Mutating a minibinder against a bacterial response regulator domain

The starting design is a helical minibinder of 91 residues that rests its third and fourth helices on the target, a response regulatory domain-containing protein from Alphaproteobacteria.

Target: MFGAPDLSRHAVLVVEDDYFLASDLIGALQDAGAKVIGPYASETAALKALTLEAPTTAVIDLNLGGGFPQFGIARELRARGIPFHLLTGYESDAIPDDLALARRFRKPVDFGELAKALAEL

Starting binder: MREAFDELGRLIRELVRELENGEIDAEEIFRELLEKASRIPGLPRRFAEMIANDAYYELLAAGSDKEEQAEVLREIFENLERSYEKYRREQ

Here is the predicted structure of the unmutated complex.
């Protein structure tokens, strides 16, 4: 039996270039009690933020407006032992083997399911 | 909502011009953006904070190169326009 997600112990890094999606996502995470780090619309900004902040979890979109997925932030999170979930669209079905274990959430995002999954990390 | 995002776009374009002319620096841009965007009627406060936060980290990553800093702000503006266009189509 599942209760409402509680993210009050989490600092969630959000990497997403769709500002309206990001705004809704931030709202849902804050409603669940999370501190939100971001959102960042680029890999460059997200990597800079990791030098200054210490997220406990992350939600990242691999497609940040460049036409090709960017794997640098996911690989950095993995190297730091920070668990994360991926947001995906139709154009980013192929995930490298070293990232294959990350849970994927297809857009449009069910924020309730995402928050619940983050709480389980 | 469209009028608020148009005003935000005008603010960003003005900051790009001031930066290119050497009239302000990247930290001043963050403060100006946060302060002025939060006063735009009809712009949700979360949006103003979100845009300012993204700009802050993008500018930190660009370092002191004024051309790179201006390009960062232009990219943020373009992304805002794309996000709004998508939002409108989905309404």
């Amino acid at each position: 039996m599942f209760g409402a997600p509680d993210l009050s112990r989490h600092a969630v890094l959000v990497v997403e270039d769709d500002y309206f999606l990001a705004s809704d996502l931030i709202g849902a995470l804050q409603d669940a009690g999370a501190k939100v780090i971001g959102p960042y619309a680029s890999e460059t900004a997200a990597l800079k933020a990791l030098t200054l902040e210490a997220p406990t979890t992350a939600v990242i979109d691999l497609n940040l407006g460049g036409g090709f997925p960017q794997f640098g932030i996911a690989r950095e999170l993995r190297a730091r032992g920070i668990p994360f979930h991926l947001l995906t669209g139709y154009e980013s079905d192929a995930i490298p083997d070293d990232l294959a274990l990350a849970r994927r959430f297809r857009k449009p995002v069910d924020f309730g399911e995402l928050a619940k999954a983050l709480a389980e990390l | 909502m469209r009028e608020a995002f148009d005003e935000l776009g005008r603010l960003i374009r003005e900051l790009v011009r001031e930066l290119e002319n050497g009239e302000i620096d990247a930290e001043e841009i963050f403060r100006e953006l946060l302060e002025k965007a939060s006063r735009i009627p009809g712009l949700p406060r979360r949006f103003a904070e979100m845009i300012a936060n993204d700009a802050y980290y993008e500018l930190l990553a660009a370092g002191s190169d004024k051309e790179e800093q201006a390009e960062v702000l232009r990219e943020i503006f373009e992304n805002l326009e794309r996000s709004y266009e998508k939002y409108r189509r989905e309404q």

The two helices gather around the target's Tyr19 and Phe20. Helix 3 runs on past target Tyr40 to Lys48, while helix 4 meets the loop bearing target Asp17 and Asp18. All structures and binding changes here come from prediction, not experiment. Each trial is compared with the reference, the best design so far.

Trial 1 makes F47W and Y57N. Phe47 lies against target Tyr19, Phe20 and Ser23, while Tyr57 covers target Tyr40, Lys48, Ala49 and Leu52 and hydrogen-bonds to Glu53. Computed binding drops steeply, and no reliable complex emerges. Tryptophan may crowd its site, or asparagine may leave a broad surface uncovered.

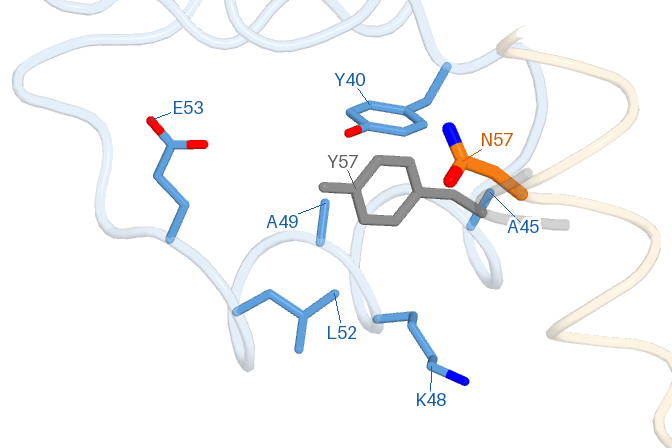
Y57N near target Tyr40, Lys48, Leu52 and Glu53, with the old side chain gray, the new one orange and target residues blue. Only one of the repeated predictions is pictured each time, with dashes for its possible hydrogen bonds; the discussion ignores those that don't recur across predictions.

Trial 2 pairs R45P, at a loop residue with no lasting target contact, with Y87F, whose ring meets target Phe20. The pair is expected to help and becomes the reference. Phe87 keeps the ring contact, and the backbone at Pro45 gains a hydrogen bond to target Ser23. Proline may stiffen the loop, though either mutation could be responsible.

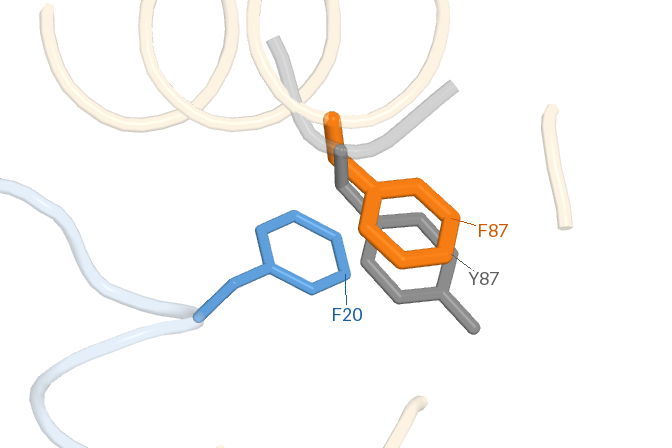
Y87F beside target Phe20.

Trial 3 introduces I76L and F87L. Ile76 grazes target Tyr19, and Phe87 rests on target Phe20. Computed binding goes down. Both leucines keep those contacts, but the Pro45 hydrogen bond disappears, as does Ile51's contact with target Tyr19. Leucine may be a poorer partner for Phe20 than a flat ring.

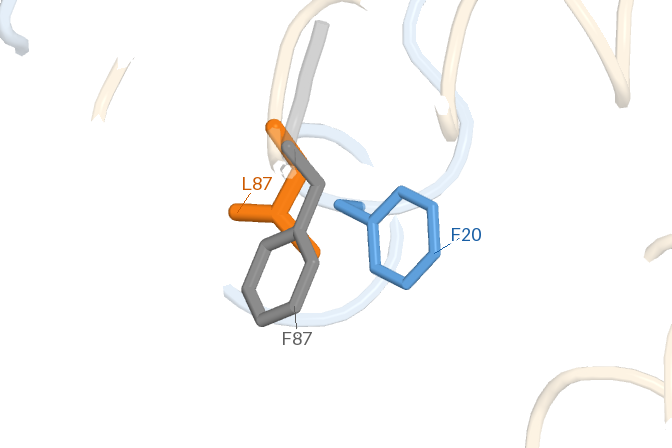
F87L beside target Phe20.

Trial 4 combines F5L, A61Q, L80E and S83N. Phe5 touches target Phe20, Ala61 target Lys48, and Leu80 target Tyr19; Ser83 hydrogen-bonds to the target backbone at Asp17 and Tyr19. The set is expected to hurt. The binder shifts, Leu5 loses contact and Asn83 lacks serine's bonds. Gln61 bonds to target Thr44 and Glu80 to the Tyr19 backbone, but Glu80 also approaches target Asp17, where like charges probably repel.

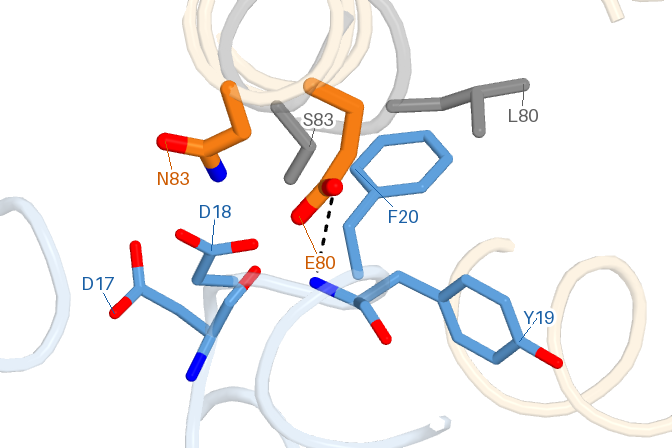
S83N and L80E near target Asp17, Asp18, Tyr19 and Phe20.

In trial 5, N79V and S83R replace residues that both hydrogen-bond to the backbone of target Asp17. Computed binding falls sharply, leaving no trustworthy placement. Valine's side chain cannot hydrogen-bond, and arginine is probably too long to stand in for serine.

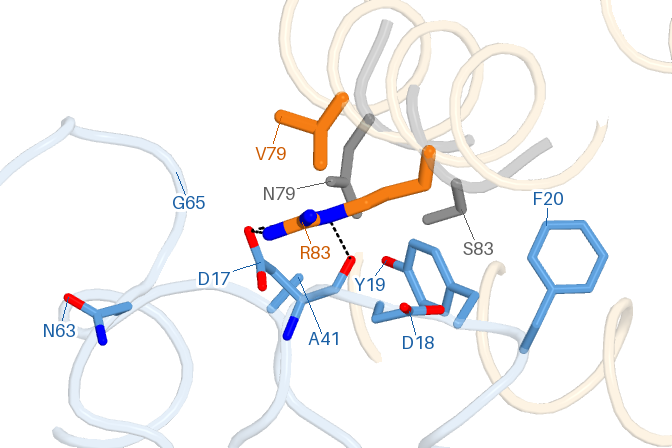
S83R and N79V near target Asp17, Asp18, Tyr19 and Phe20.

Trial 6 makes F30Y, away from the interface, and S83N, again replacing the serine that bonds to the target backbone. Computed binding goes up, and both mutations enter the reference. This time Asn83 keeps the bonds to target Asp17 and Tyr19 and also touches Asp18, while binder Asp54 settles against target Tyr40 and Ala41. The loss in trial 4 therefore probably came from the accompanying mutations.

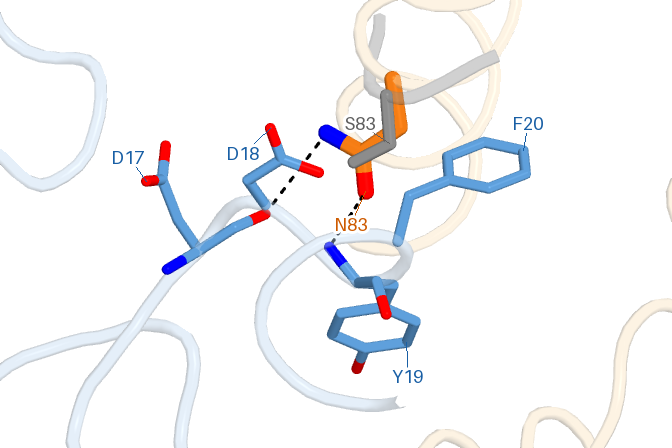
S83N near target Asp17, Asp18, Tyr19 and Phe20.

Trial 7 tests P44L and N83V. Pro44 touches target Phe20, and Asn83 holds the backbone bonds just described. The pair is expected to hurt badly. Leu44 loses contact, and the neighboring Pro45 bond breaks. Val83 still meets target Asp18 and Phe20 but forms no hydrogen bonds, suggesting that filling this space is not enough.

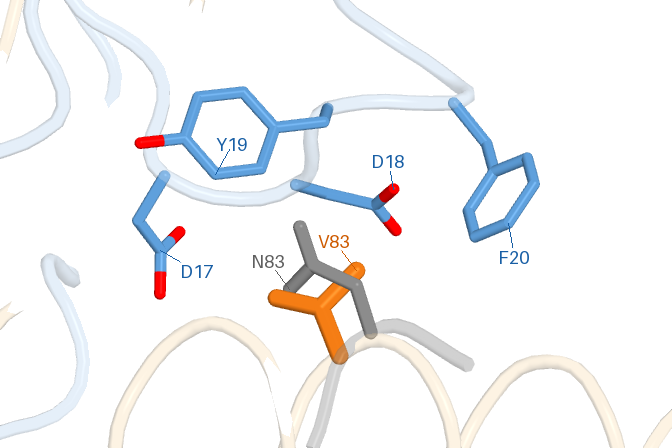
N83V near target Asp17, Asp18, Tyr19 and Phe20.

Trial 8 joins F5L with K86R. Phe5 lies on target Phe20, and Lys86 forms a salt bridge with target Asp18. Computed binding declines. Arginine preserves the bridge, but Leu5 again loses contact, and binder Pro44 and Pro45 lose theirs. The missing ring is the likelier cause, although it is not tested alone.

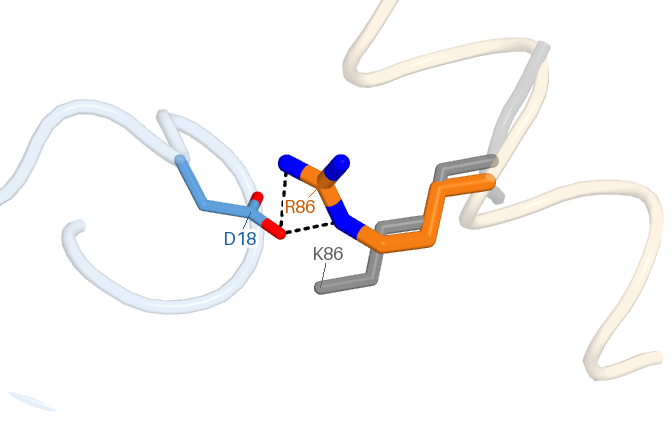
K86R beside target Asp18.

Trial 9 makes D54S, E58V, N83H and Y84V. Asp54 hydrogen-bonds to target Tyr19 and the Ala41 backbone, Glu58 to target Ser42, and Asn83 to the target backbone; Tyr84 skims target Phe20. Computed binding goes far down, with no dependable complex. Disturbing so many polar anchors together plausibly explains it.

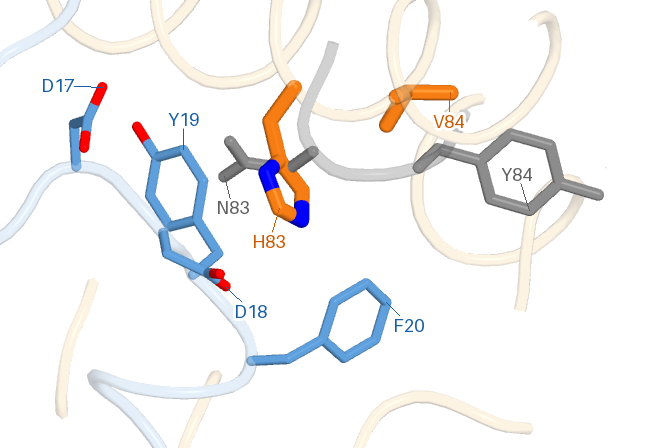
N83H and Y84V near target Asp17, Asp18, Tyr19 and Phe20.

Trial 10 brings M1I and L80I, at residues touching target Phe20 and Tyr19 respectively. Though chemically conservative, they are expected to hurt greatly. Each isoleucine only brushes its partner, and the binder's loop loses hydrogen bonds to target Ser23. Isoleucine branches close to the backbone and may lack the reach needed.

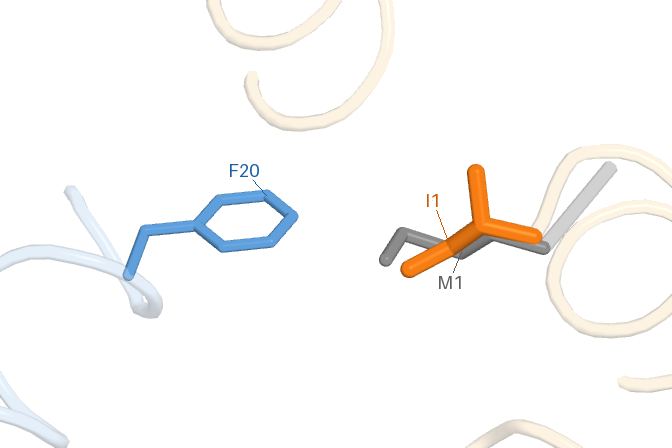
M1I beside target Phe20.

Trial 11 combines N53I, Y57F, E71R and I76V. Asn53 hydrogen-bonds to target Tyr40, and Tyr57 spans the target patch from Tyr40 to Leu52, bonding to Glu53; Glu71 and Ile76 make no stable target contact. Computed binding rises, and all four are carried forward. Ile53 meets target Gly38, Phe57 covers the same patch, Val76 grazes target Tyr19, and Arg71 stays clear. Nonpolar packing seems to compensate for the lost hydrogen bonds, but no single mutation can be credited.

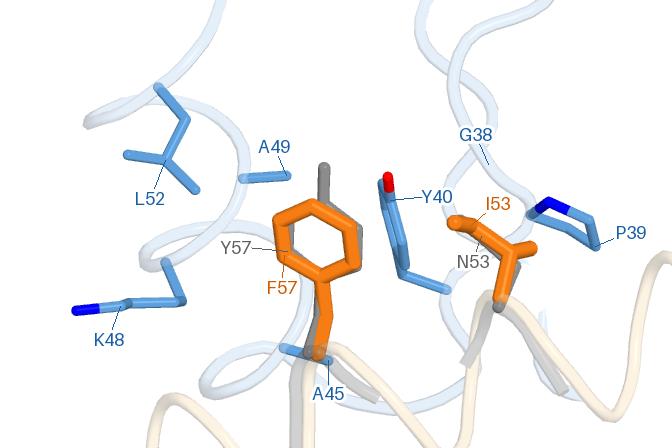
Y57F and N53I near target Gly38, Tyr40, Lys48 and Leu52.

Trial 12 makes R46K, F47R, N79D and K86R. Arg46 bonds to target Ser23, Phe47 contacts target Tyr19 and Phe20, Asn79 bonds to the target's Asp17 backbone, and Lys86 pairs with target Asp18. The set is expected to hurt severely, and the binder's position becomes uncertain. Likely problems are a charge among aromatic rings at 47 and an acid facing acids at 79.

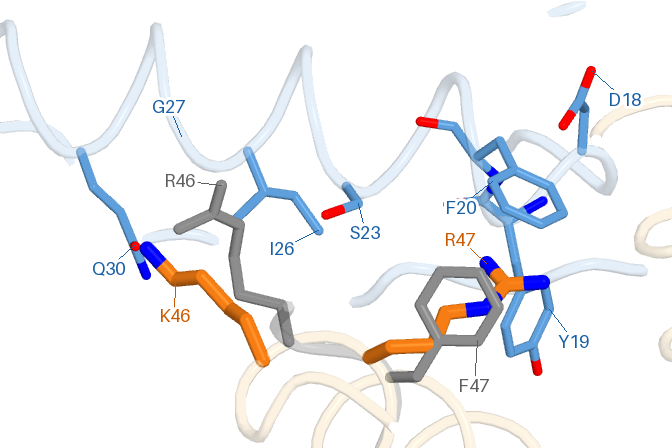
F47R and R46K, overlaid on the earlier design's pose, near target Tyr19, Phe20, Ser23 and Ile26.

Trial 13 introduces M50Y, I53S, E58F and F87Y. Met50 nestles among target Tyr19, Ala22, Ser23, Ile26 and Pro39. Ile53 touches target Gly38, Glu58 bonds to target Ser42, and Phe87 meets target Phe20. Computed binding plunges, with no credible arrangement. Since the starting design accommodated Tyr87, a rigid ring at 50 or the lost bond at 58 is more suspect.

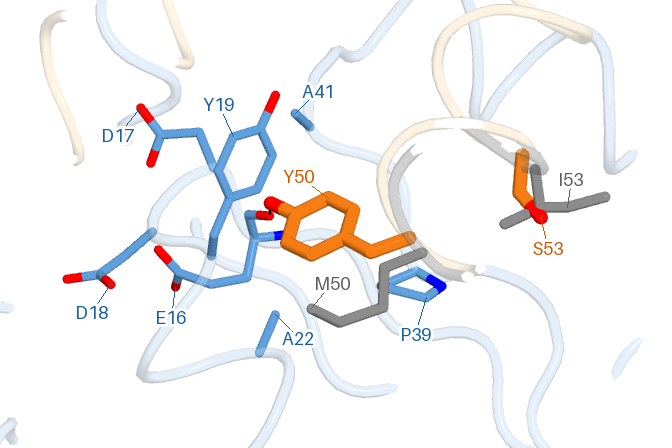
M50Y and I53S near target Tyr19, Ala22, Pro39 and Ala41.

Trial 14 pairs A61K with F87N, at residues contacting target Lys48 and Phe20 respectively. Computed binding goes down heavily, and no clear complex forms. Lysine may be repelled by Lys48, while asparagine offers Phe20 little nonpolar surface.

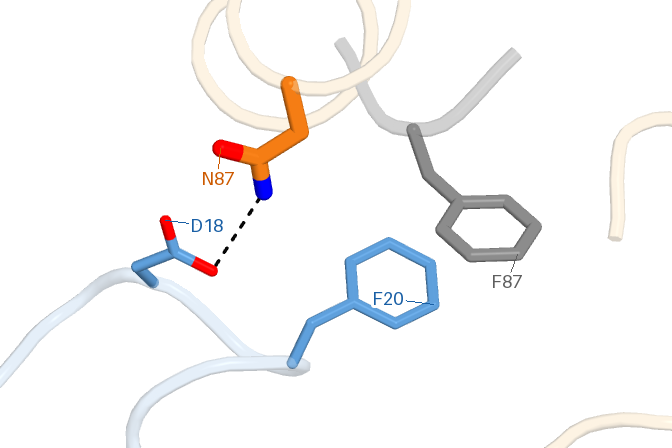
F87N near target Asp18 and Phe20.

Trial 15 tries P44Y and A61D, where Pro44 touches target Phe20 and Ala61 target Lys48. These are expected to hurt a great deal, and the binder cannot be placed reliably. Any attraction between aspartate and Lys48 is evidently insufficient; as in trial 7, removing proline may unsettle the loop.

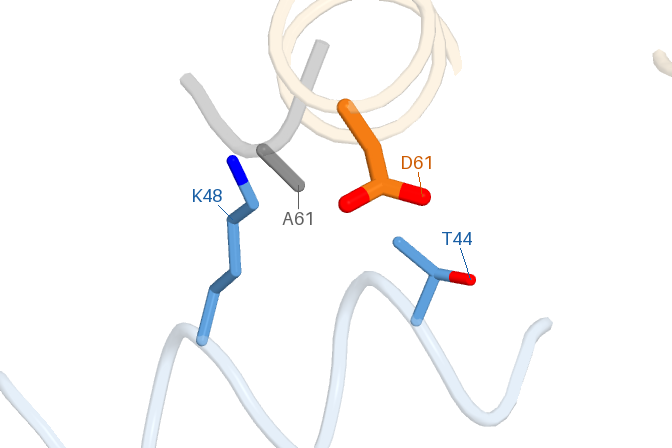
A61D near target Thr44 and Lys48.

Trial 16 makes F5Q, I53E, L60Q and A61S. Phe5 contacts target Phe20, Ile53 target Gly38, and Leu60 and Ala61 target Lys48. Computed binding falls far, again without a convincing complex. Every replacement is more polar, which probably undermines packing at both ends of the interface.

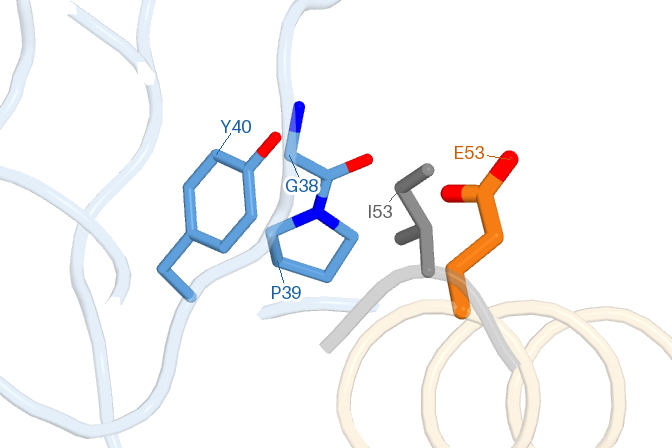
I53E near target Gly38, Pro39 and Tyr40.

The best design comes from trial 11 and carries F30Y, R45P, N53I, Y57F, E71R, I76V, S83N and Y87F. Its predicted binding is far better than the start's, and its interface is modelled with confidence.

Final binder: MREAFDELGRLIRELVRELENGEIDAEEIYRELLEKASRIPGLPPRFAEMIAIDAYFELLAAGSDKEEQARVLREVFENLERNYEKFRREQ

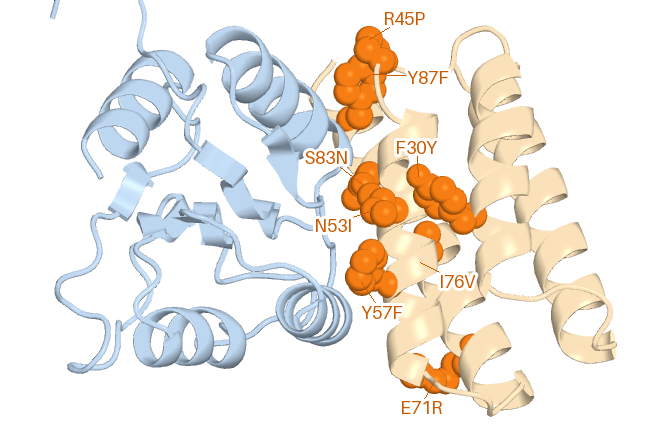
The final complex, with the target pale blue, the binder pale orange and side chains that differ from the start as orange spheres.

For this target, the predictions favor a nonpolar collar around its Tyr19 and Phe20: phenylalanine at binder positions 5, 47 and 87, methionine at 1 and 50, leucine at 80, and a loop with prolines at 44 and 45. Along helix 3, they favor Ile53, an aromatic ring at 57, and Leu60 and a small Ala61 against target Lys48.

The favored polar residues have definite partners. Binder Arg46 bonds to target Ser23, Asp54 to Tyr19 and Ala41, and Glu58 to Ser42. Asn79 and a compact hydrogen-bonding residue at 83 hold the target backbone around Asp17, while Lys86 pairs with target Asp18.

The predictions argue against acids near target Asp17, bulky or nonpolar residues at 83, smaller or polar replacements for the rings, and polar or charged residues at 61. Because the mutations came in groups, each individual preference remains an inference.